# Nanobody side chains at a loop surface of D-dopachrome decarboxylase

A surface made mostly of loops poses an awkward chemical problem: a binder must cover greasy side chains without stranding the polar groups between them away from water. This site on D-dopachrome decarboxylase, from Sarcopterygii, mixed leucines, methionines and prolines with exposed backbone and charged residues.

Target sequence: MPFLDLESNLPAERFPEEFVKKLCSTAAQALGKPEERVNVSIRPGLPMLIGGSMTPCVQLLISSIGVVGTAEQNKGHSAKFFEFLTRELKLPEDRIILRFFPLETWQVGKKGTVMTFL

Starting nanobody: DVQLVESGGGLVQAGGSLRLSCAASGFTFSKTFMYWGRQAPGKGREWVSGIFNGGSFKAYAKSVKGRFTISRDNAKNTLYLQMNNLKPEDTALYYCARVHPSWDFLMYWGQGTQVTVSS

Predicted structure:
Amino acid sequence: MPFLDLESNLPAERFPEEFVKKLCSTAAQALGKPEERVNVSIRPGLPMLIGGSMTPCVQLLISSIGVVGTAEQNKGHSAKFFEFLTRELKLPEDRIILRFFPLETWQVGKKGTVMTFL
Amino acid sequence: DVQLVESGGGLVQAGGSLRLSCAASGFTFSKTFMYWGRQAPGKGREWVSGIFNGGSFKAYAKSVKGRFTISRDNAKNTLYLQMNNLKPEDTALYYCARVHPSWDFLMYWGQGTQVTVSS
């Protein structure tokens, strides 16, 4: 179950429904997960610095049960997400940070319990 | 239509000061993050400073920190850059900017105002 949390200082108008759908699809393909199990949240218009600069930027947190647990896996994912973000947002690569966070089933709550028991 | 019109450039001796202005129209200025950039002869455009819509959060390029101050007046739809202790390497065309209203582009730049610092 992947979770994509995007933070940006770009205005909300740069993240229309079409962008959200494309991010879901890109994440599903990059992570090898069903698209209906990808969860996306966008937080635009934030006060942000990357590398001490306020110029347009994005930080994307990619959390998942499985598939983000090793450097080699995340290297492959990083290439795909960078290609998507530079293309869709017109950002230079140095304005993008990805964070990968492996989750255990007991760290994901759903239906009043944790995924360990679902 | 979005318009950004810079003014206040000119010729100044090293160590001197200038205050740039940028008159903004065609958008809700008070809800828009604003930036100054510059382009020296024969070089690419670089960012100089940025300011959030409320004016309380500001950032500066390392080369100008401590010498330049960005500010805004949301009632007058005007962005400012106070430049103190100017150096010959500050010689450039100075632009104000915002994120472009069209999805096809990242930044919308004004026409620029020339700053020339003599030694």
């Amino acid at each position: 179950m992947p979770f994509l949390d995007l933070e940006s200082n770009l205005p909300a108008e740069r993240f229309p429904e079409e962008f959200v759908k494309k991010l879901c699809s890109t994440a599903a393909q990059a992570l090898g997960k069903p698209e209906e199990r990808v969860n996306v949240s966008i937080r635009p218009g934030l006060p942000m610095l990357i590398g001490g600069s306020m110029t347009p930027c994005v930080q994307l947190l990619i959390s998942s049960i499985g598939v983000v647990g090793t450097a080699e896996q995340n290297k492959g994912h990083s290439a795909k997400f960078f290609e998507f973000l530079t293309r869709e947002l017109k950002l230079p690569e140095d304005r993008i940070i990805l964070r990968f966070f492996p989750l255990e089933t007991w760290q994901v709550g759903k239906k009043g319990t944790v995924m360990t028991f679902l | 239509d979005v318009q950004l019109v810079e003014s206040g450039g000119g010729l100044v001796q090293a160590g001197g000061s200038l205050r740039l202005s940028c008159a903004a129209s065609g958008f809700t200025f008070s809800k828009t993050f604003m930036y100054w950039g510059r382009q020296a002869p024969g070089k690419g455009r670089e960012w100089v400073s940025g300011i959030f819509n409320g004016g309380s959060f500001k950032a500066y390029a390392k080369s100008v920190k401590g010498r330049f101050t960005i500010s805004r007046d949301n009632a007058k739809n005007t962005l400012y850059l106070q430049m103190n202790n100017l150096k010959p390497e500050d010689t450039a065309l100075y632009y104000c900017a915002r994120v472009h209203p069209s999805w096809d582009f990242l930044m919308y730049w004004g026409q620029g105002t020339q700053v020339t610092v003599s030694s």

All structures and changes in binding were predicted by computation, and none was checked by measurement. Residues are numbered sequentially along each chain, without an antibody numbering scheme.

At the start, the binder's CDR1 and CDR2 loops lay mainly against target residues Gly45 to Thr55, while CDR3 reached target Leu10, Pro11, Arg14, Pro16, Pro56 and Leu91. Each mutant was made from, and compared with, the best nanobody so far, called the working design.

1. For the V99W mutant, predicted binding weakened sharply. The binder's Val99, in CDR3, had nestled against target Leu10, Pro11 and Arg14, whereas the mutant could not be placed reliably on the target. The rigid double ring of tryptophan was probably too bulky for that space.

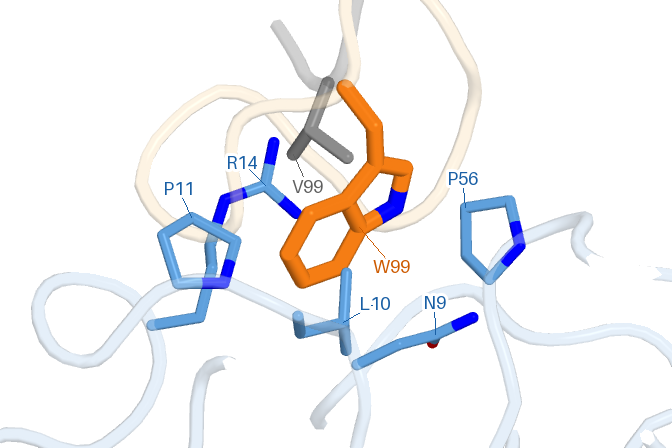
V99W overlaid on the earlier pose near target Leu10, Pro11 and Arg14, with the old side chain gray, the new one orange and target residues blue. Each close-up shows one of several predicted models, with close polar atoms joined by dashes; the text goes by what most predictions agree on, which may be fewer bonds.

2. The replacement F33K made the modelled hold on the target far looser. In CDR1, the binder's Phe33 had rested on target Asn9, Gly45 and Leu46, and no dependable arrangement emerged with lysine. Burying a charge against these uncharged neighbours was a plausible cost.

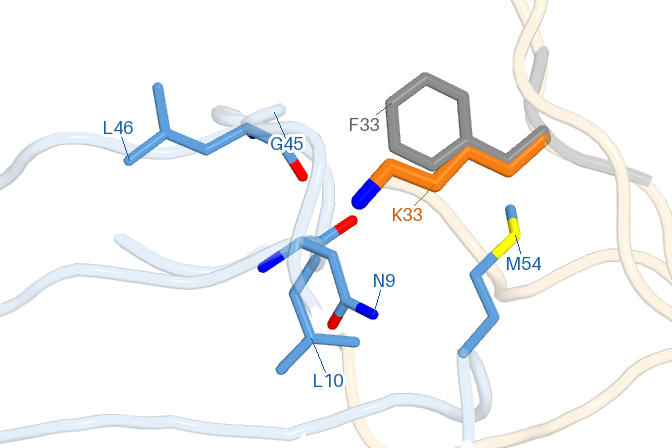
F33K overlaid on the earlier pose near target Asn9, Gly45 and Leu46.

3. Y35R was predicted to be strongly destabilizing for binding. The binder's Tyr35 had hydrogen-bonded to the backbone of target Met54 while lying against that residue and Thr55. The mutant's position was uncertain. Arginine can also donate hydrogen bonds, but its flexible, charged chain probably substituted poorly for the ring.

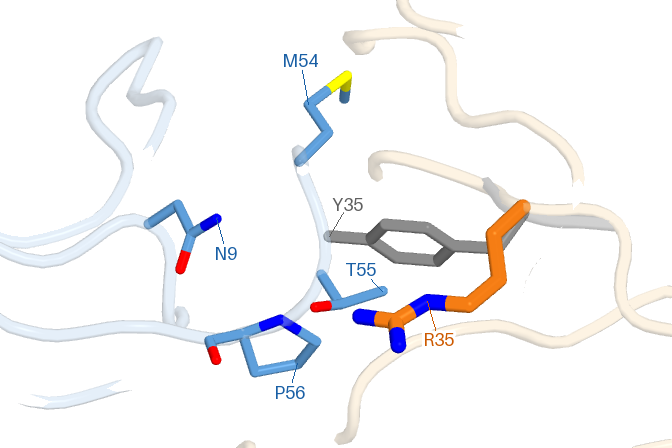
Y35R overlaid on the earlier pose near target Met54, Thr55 and Pro56.

4. With F33G, computed binding strength fell steeply. Glycine left no side chain to meet target Asn9, Gly45 and Leu46, and the complex became poorly defined. An empty space, a floppier CDR1 or both may have been responsible.

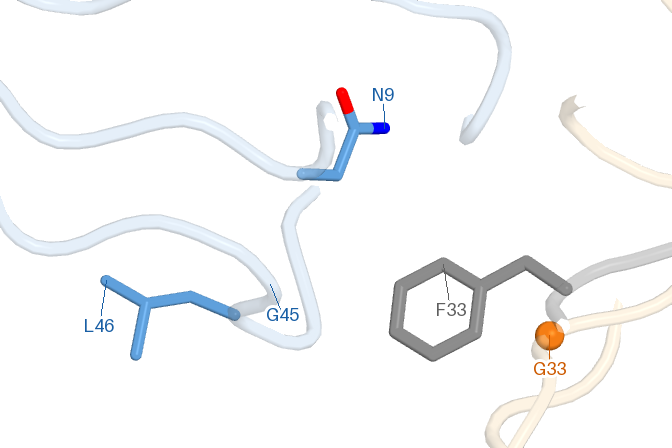
F33G beside target Asn9, Gly45 and Leu46.

5. Together, F52Y, F57Y and D104N greatly loosened the predicted hold. In CDR2, Phe52 had contacted target Leu46, Pro47 and Met54, and Phe57 had met target Leu49 and Met54. The binder's Asp104 had only grazed target Lys90. New hydroxyls may have suited the greasy patch badly, but no trustworthy pose resulted, and no replacement could be blamed individually.

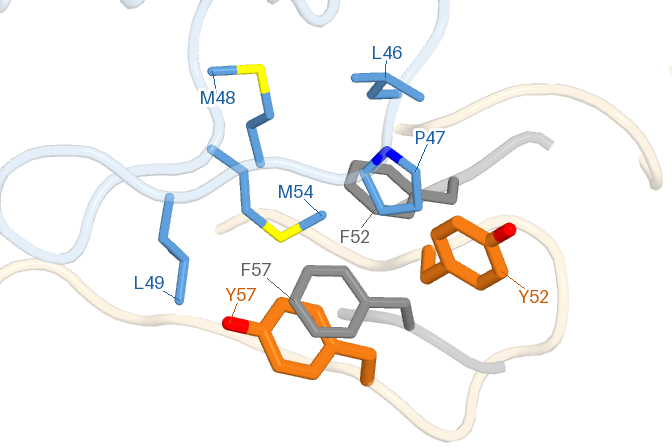
F52Y and F57Y among target Leu46, Pro47, Met48, Leu49 and Met54.

6. The computed verdict on H100D, W103I and L106V was severe destabilization. The binder's His100 had brushed target Arg14, and its Trp103 had leaned on target Pro16. Its Leu106 had covered target Pro56 and Leu91 while hydrogen-bonding through its own backbone to target Arg14. Smaller side chains may have thinned the packing, although the mutant's geometry was too doubtful to tell.

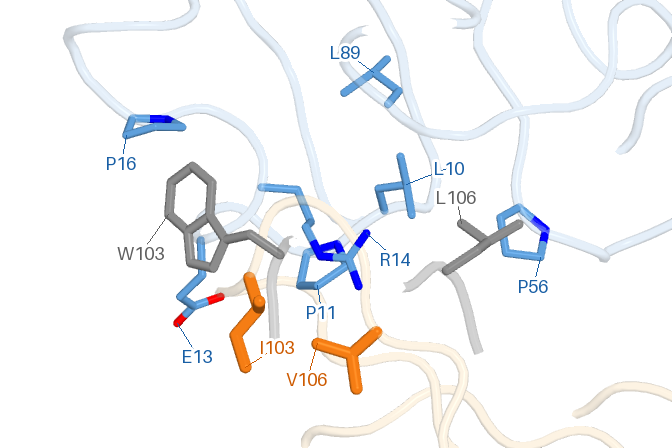
L106V and W103I overlaid on the earlier pose near target Arg14, Pro16 and Pro56.

7. For the mutant combining F33I, H100T and W103P, predicted binding grew stronger, and it became the working design. The binder's Ile33 kept target Asn9 but gave up Gly45 and Leu46. Its Thr100 formed a backbone hydrogen bond to target Arg14, which histidine had only brushed, and its Pro103 left target Pro16 for glancing contact with Arg14 and Lys90. Elsewhere, binder Phe57, Val99 and Pro101 gained target Met48, Pro56 and Glu13, respectively. Proline restricts backbone motion and may have reshaped CDR3, but the credit belonged to the combination.

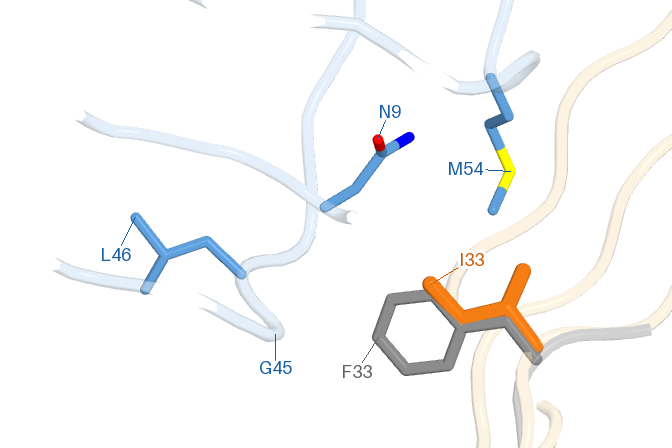
F33I beside target Asn9, Gly45, Leu46 and Met54.

8. The reversal I33F left the modelled grip far looser. The binder's Ile33 had touched target Asn9, and with phenylalanine restored the nanobody found no convincing placement. This isolated isoleucine as important in the new background, perhaps because the adjusted interface no longer accommodated the ring that the starting design had accepted.

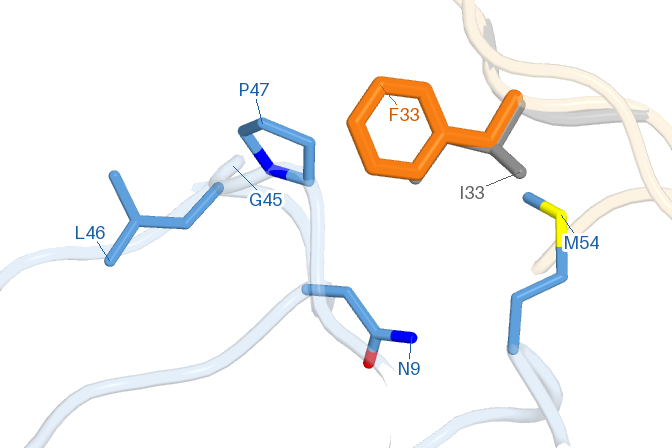
I33F beside target Asn9, Gly45, Leu46 and Pro47.

9. V99M, P101Y and F105E were together roughly neutral for predicted binding and were not carried forward. The binder's Met99 kept target Leu10, Pro11 and Pro56 and added Asn9, while its Tyr101 kept target Glu13 and added Pro11. Its Glu105, like the phenylalanine before, scarcely reached target Arg14. The extra packing may have been offset by loss of the backbone hydrogen bond from binder Thr100 to that arginine.

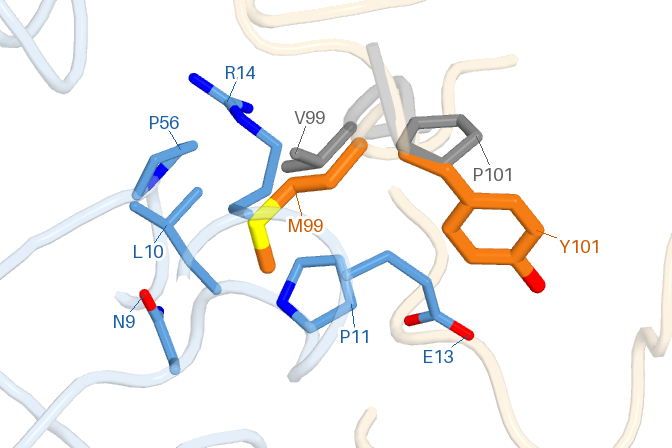
V99M and P101Y near target Asn9, Leu10, Pro11, Glu13 and Pro56.

10. With F57Y, V99E and P103D, expected binding strength dropped greatly. The binder's Phe57 had spanned target Pro47, Met48, Leu49 and Met54, and its Val99 had met target Leu10, Pro11 and Pro56, while its Pro103 had made little contact. The new pose was unresolved. Adding polarity at both nonpolar patches was a likely cost, though the effects could not be separated.

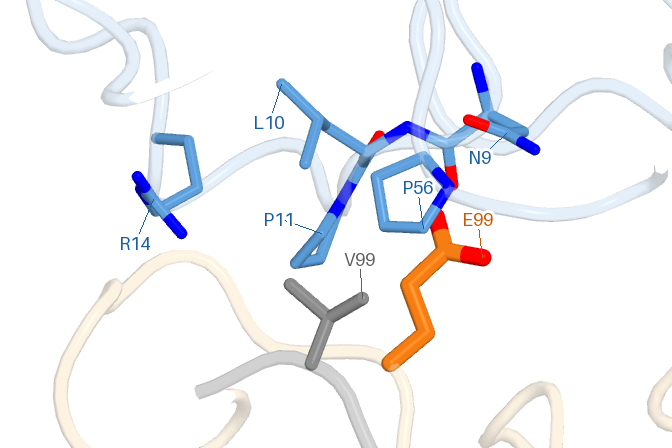
V99E overlaid on the earlier pose near target Leu10, Pro11 and Pro56.

11. G50V slackened the predicted hold severely. The binder's Gly50, in CDR2, had only skimmed target Met54, yet valine left no credible bound arrangement. Glycine may have mattered because it left room for its neighbours or allowed a backbone shape that valine resists.

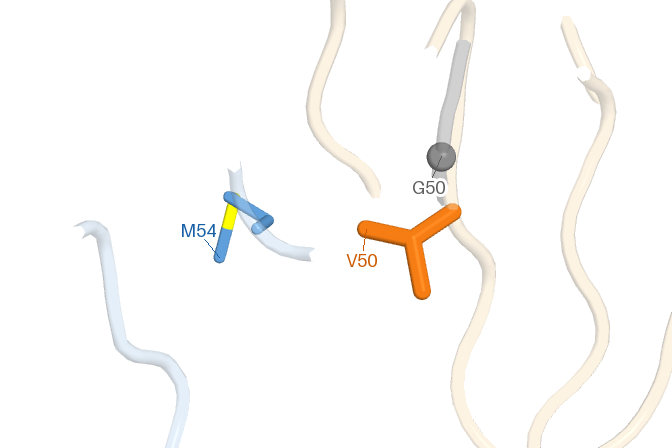
G50V beside target Met54.

12. Y35N, P103A and L106I were computed to be highly destabilizing as a set. The binder's Tyr35 had bonded to the target Met54 backbone and lain along Met54 to Pro56, its Leu106 had met target Pro56 and Leu91, and its Pro103 had been peripheral. Asparagine's shorter reach, a freer loop or isoleucine's different branching could each have contributed, and no reliable structure distinguished them.

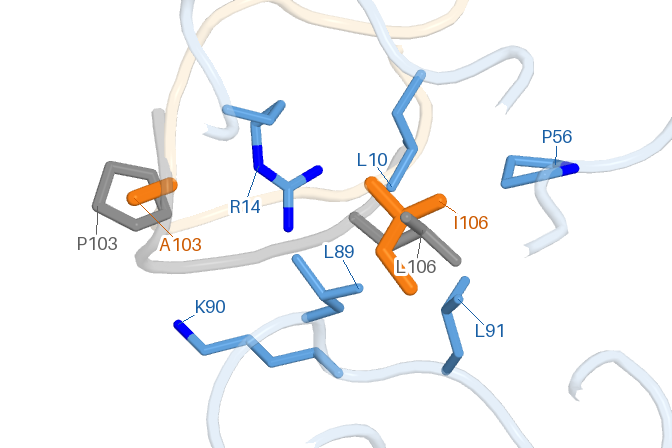
L106I and P103A near target Arg14, Pro56, Lys90 and Leu91.

13. For S102V, predicted binding strength stayed about the same, and serine was retained. The binder's Ser102 had made a backbone hydrogen bond to target Arg14, whereas valine made only faint contact with it. That particular bond therefore appeared dispensable.

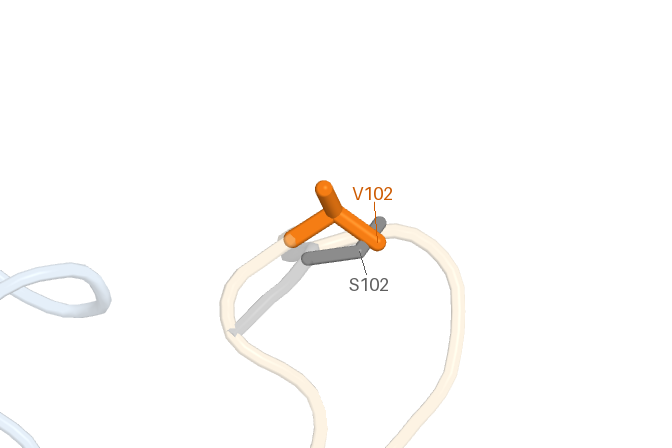
S102V, with no target residue close enough to be drawn.

14. Combining I33V, V99W and P101Y made the computed hold much looser. Binder Ile33 had touched target Asn9, binder Val99 target Leu10, Pro11 and Pro56, and binder Pro101 target Glu13. The new contacts could not be assigned with confidence. Tryptophan was the leading suspect, having fared badly alone, although shortening residue 33 may also have hurt.

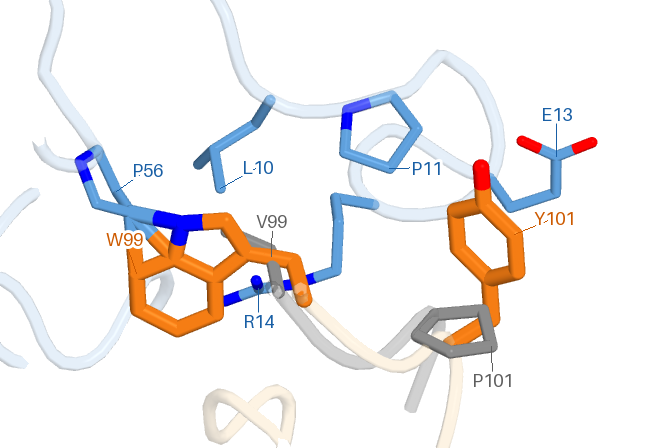
V99W and P101Y near target Leu10, Pro11, Glu13 and Pro56.

15. The prediction for V99T, P103R and L106R was a large loss of binding stability. Binder Val99 and Leu106 had between them covered target Leu10, Pro11, Pro56 and Leu91, while binder Pro103 had just reached target Arg14 and Lys90. The mutant's placement remained unclear. Polar groups on nonpolar surface, or added positive charge near those basic residues, could have explained the loss.

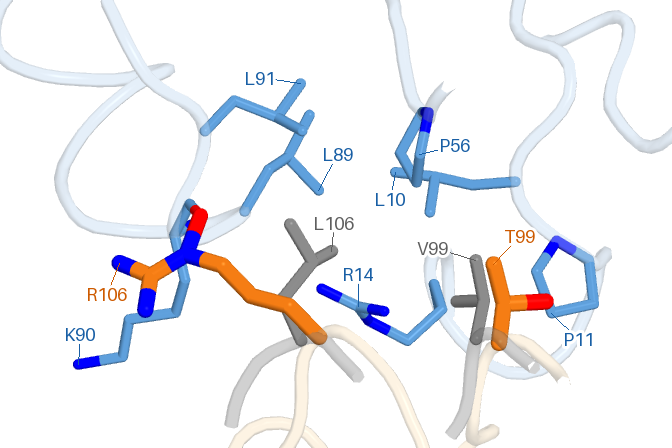
L106R and V99T overlaid on the earlier pose near target Leu10, Arg14, Pro56 and Leu91.

16. With T100H, predicted binding strengthened greatly, and this mutant became the working design. The binder's restored His100 made a backbone hydrogen bond to target Arg14, just as threonine had. Meanwhile, binder Val99 lost target Pro56, and binder Pro101 lost target Glu13. These contacts did not explain the gain, though histidine may have better supported the shape of CDR3.

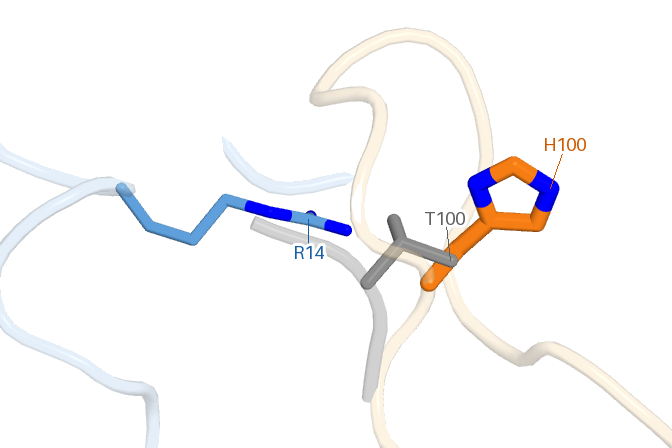
T100H beside target Arg14.

17. F57L loosened the modelled hold and was not kept. The binder's Leu57 still met target Pro47 and Met54 but lost Met48 and Leu49. Binder Ile33 and Phe52 gained contact with target Met54, and the backbone of binder Leu106 bonded to target Arg14, evidently without making up the difference. Leucine preserved the greasy character but probably lacked the ring's breadth.

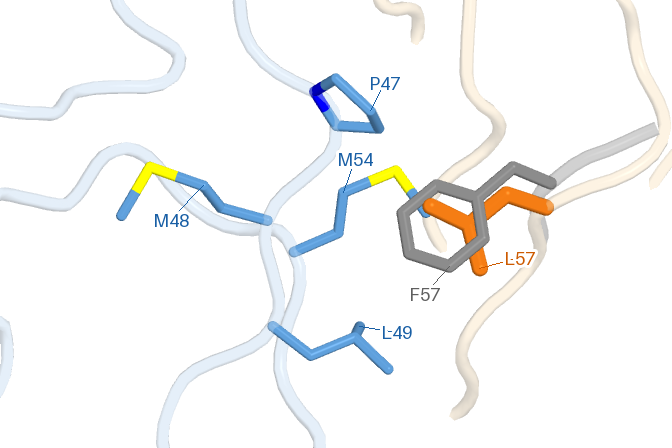
F57L among target Pro47, Met48, Leu49 and Met54.

18. F52S was predicted to destabilize binding and was set aside. The binder's Phe52 had lain across target Gly45, Leu46 and Pro47, whereas serine merely grazed target Met54. The small polar side chain presumably left that stretch of loop uncovered.

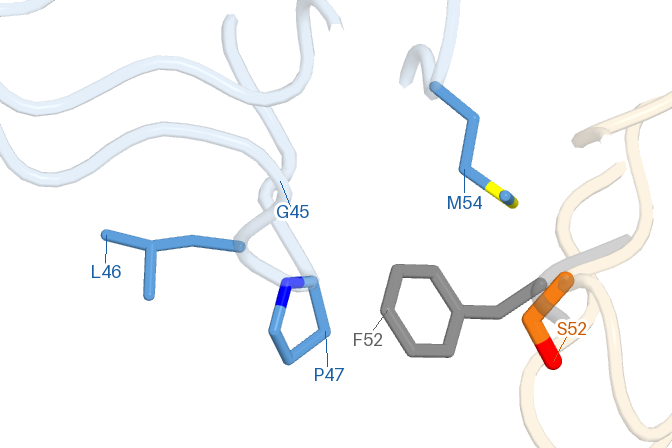
F52S near target Gly45, Leu46, Pro47 and Met54.

The best design overall was mutant 16: DVQLVESGGGLVQAGGSLRLSCAASGFTFSKTIMYWGRQAPGKGREWVSGIFNGGSFKAYAKSVKGRFTISRDNAKNTLYLQMNNLKPEDTALYYCARVHPSPDFLMYWGQGTQVTVSS

It differed from the start only by F33I and W103P, since position 100 had returned to histidine. Its predicted binding was far better than that of the starting nanobody, and its interface was modelled with confidence.

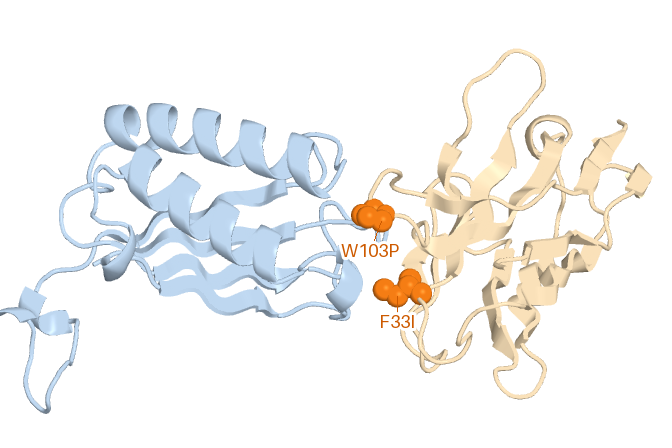
The whole final complex, with the target pale blue, the binder pale orange and the side chains from F33I and W103P as orange spheres.

On this target, the predictions favored broad, nonpolar rings at binder positions 52 and 57, covering target Gly45 to Leu49 and Met54. Smaller residues at either position lowered predicted binding, while tyrosines were tested only within combinations, which fared badly. Nearby, the favored binder had Tyr35 to pair packing with a hydrogen bond to the target Met54 backbone, the compact hydrophobic Ile33 against target Asn9, and glycine at position 50. Binder Trp47, Ala59 and Met107 also contacted target Thr55, Met54 and Pro56, respectively, but were never varied.

In CDR3, the predictions favored moderately sized nonpolar side chains: Val99 against target Leu10 and Pro11, with methionine tolerated in one combination, and Leu106 against target Pro56 and Leu91. Target Arg14 was held by the backbone of binder His100, Ser102 and Phe105, with histidine clearly preferred to threonine at position 100. The binder's Pro103 belonged to the favored loop, although neither it nor Leu106 was tested alone. The choices to avoid in the binder, by these predictions, were tryptophan at 99, valine at 50, arginine at 35, and lysine, glycine or a restored phenylalanine at 33. Less directly, the combined replacements also argued against polar or charged side chains at 99 and 106.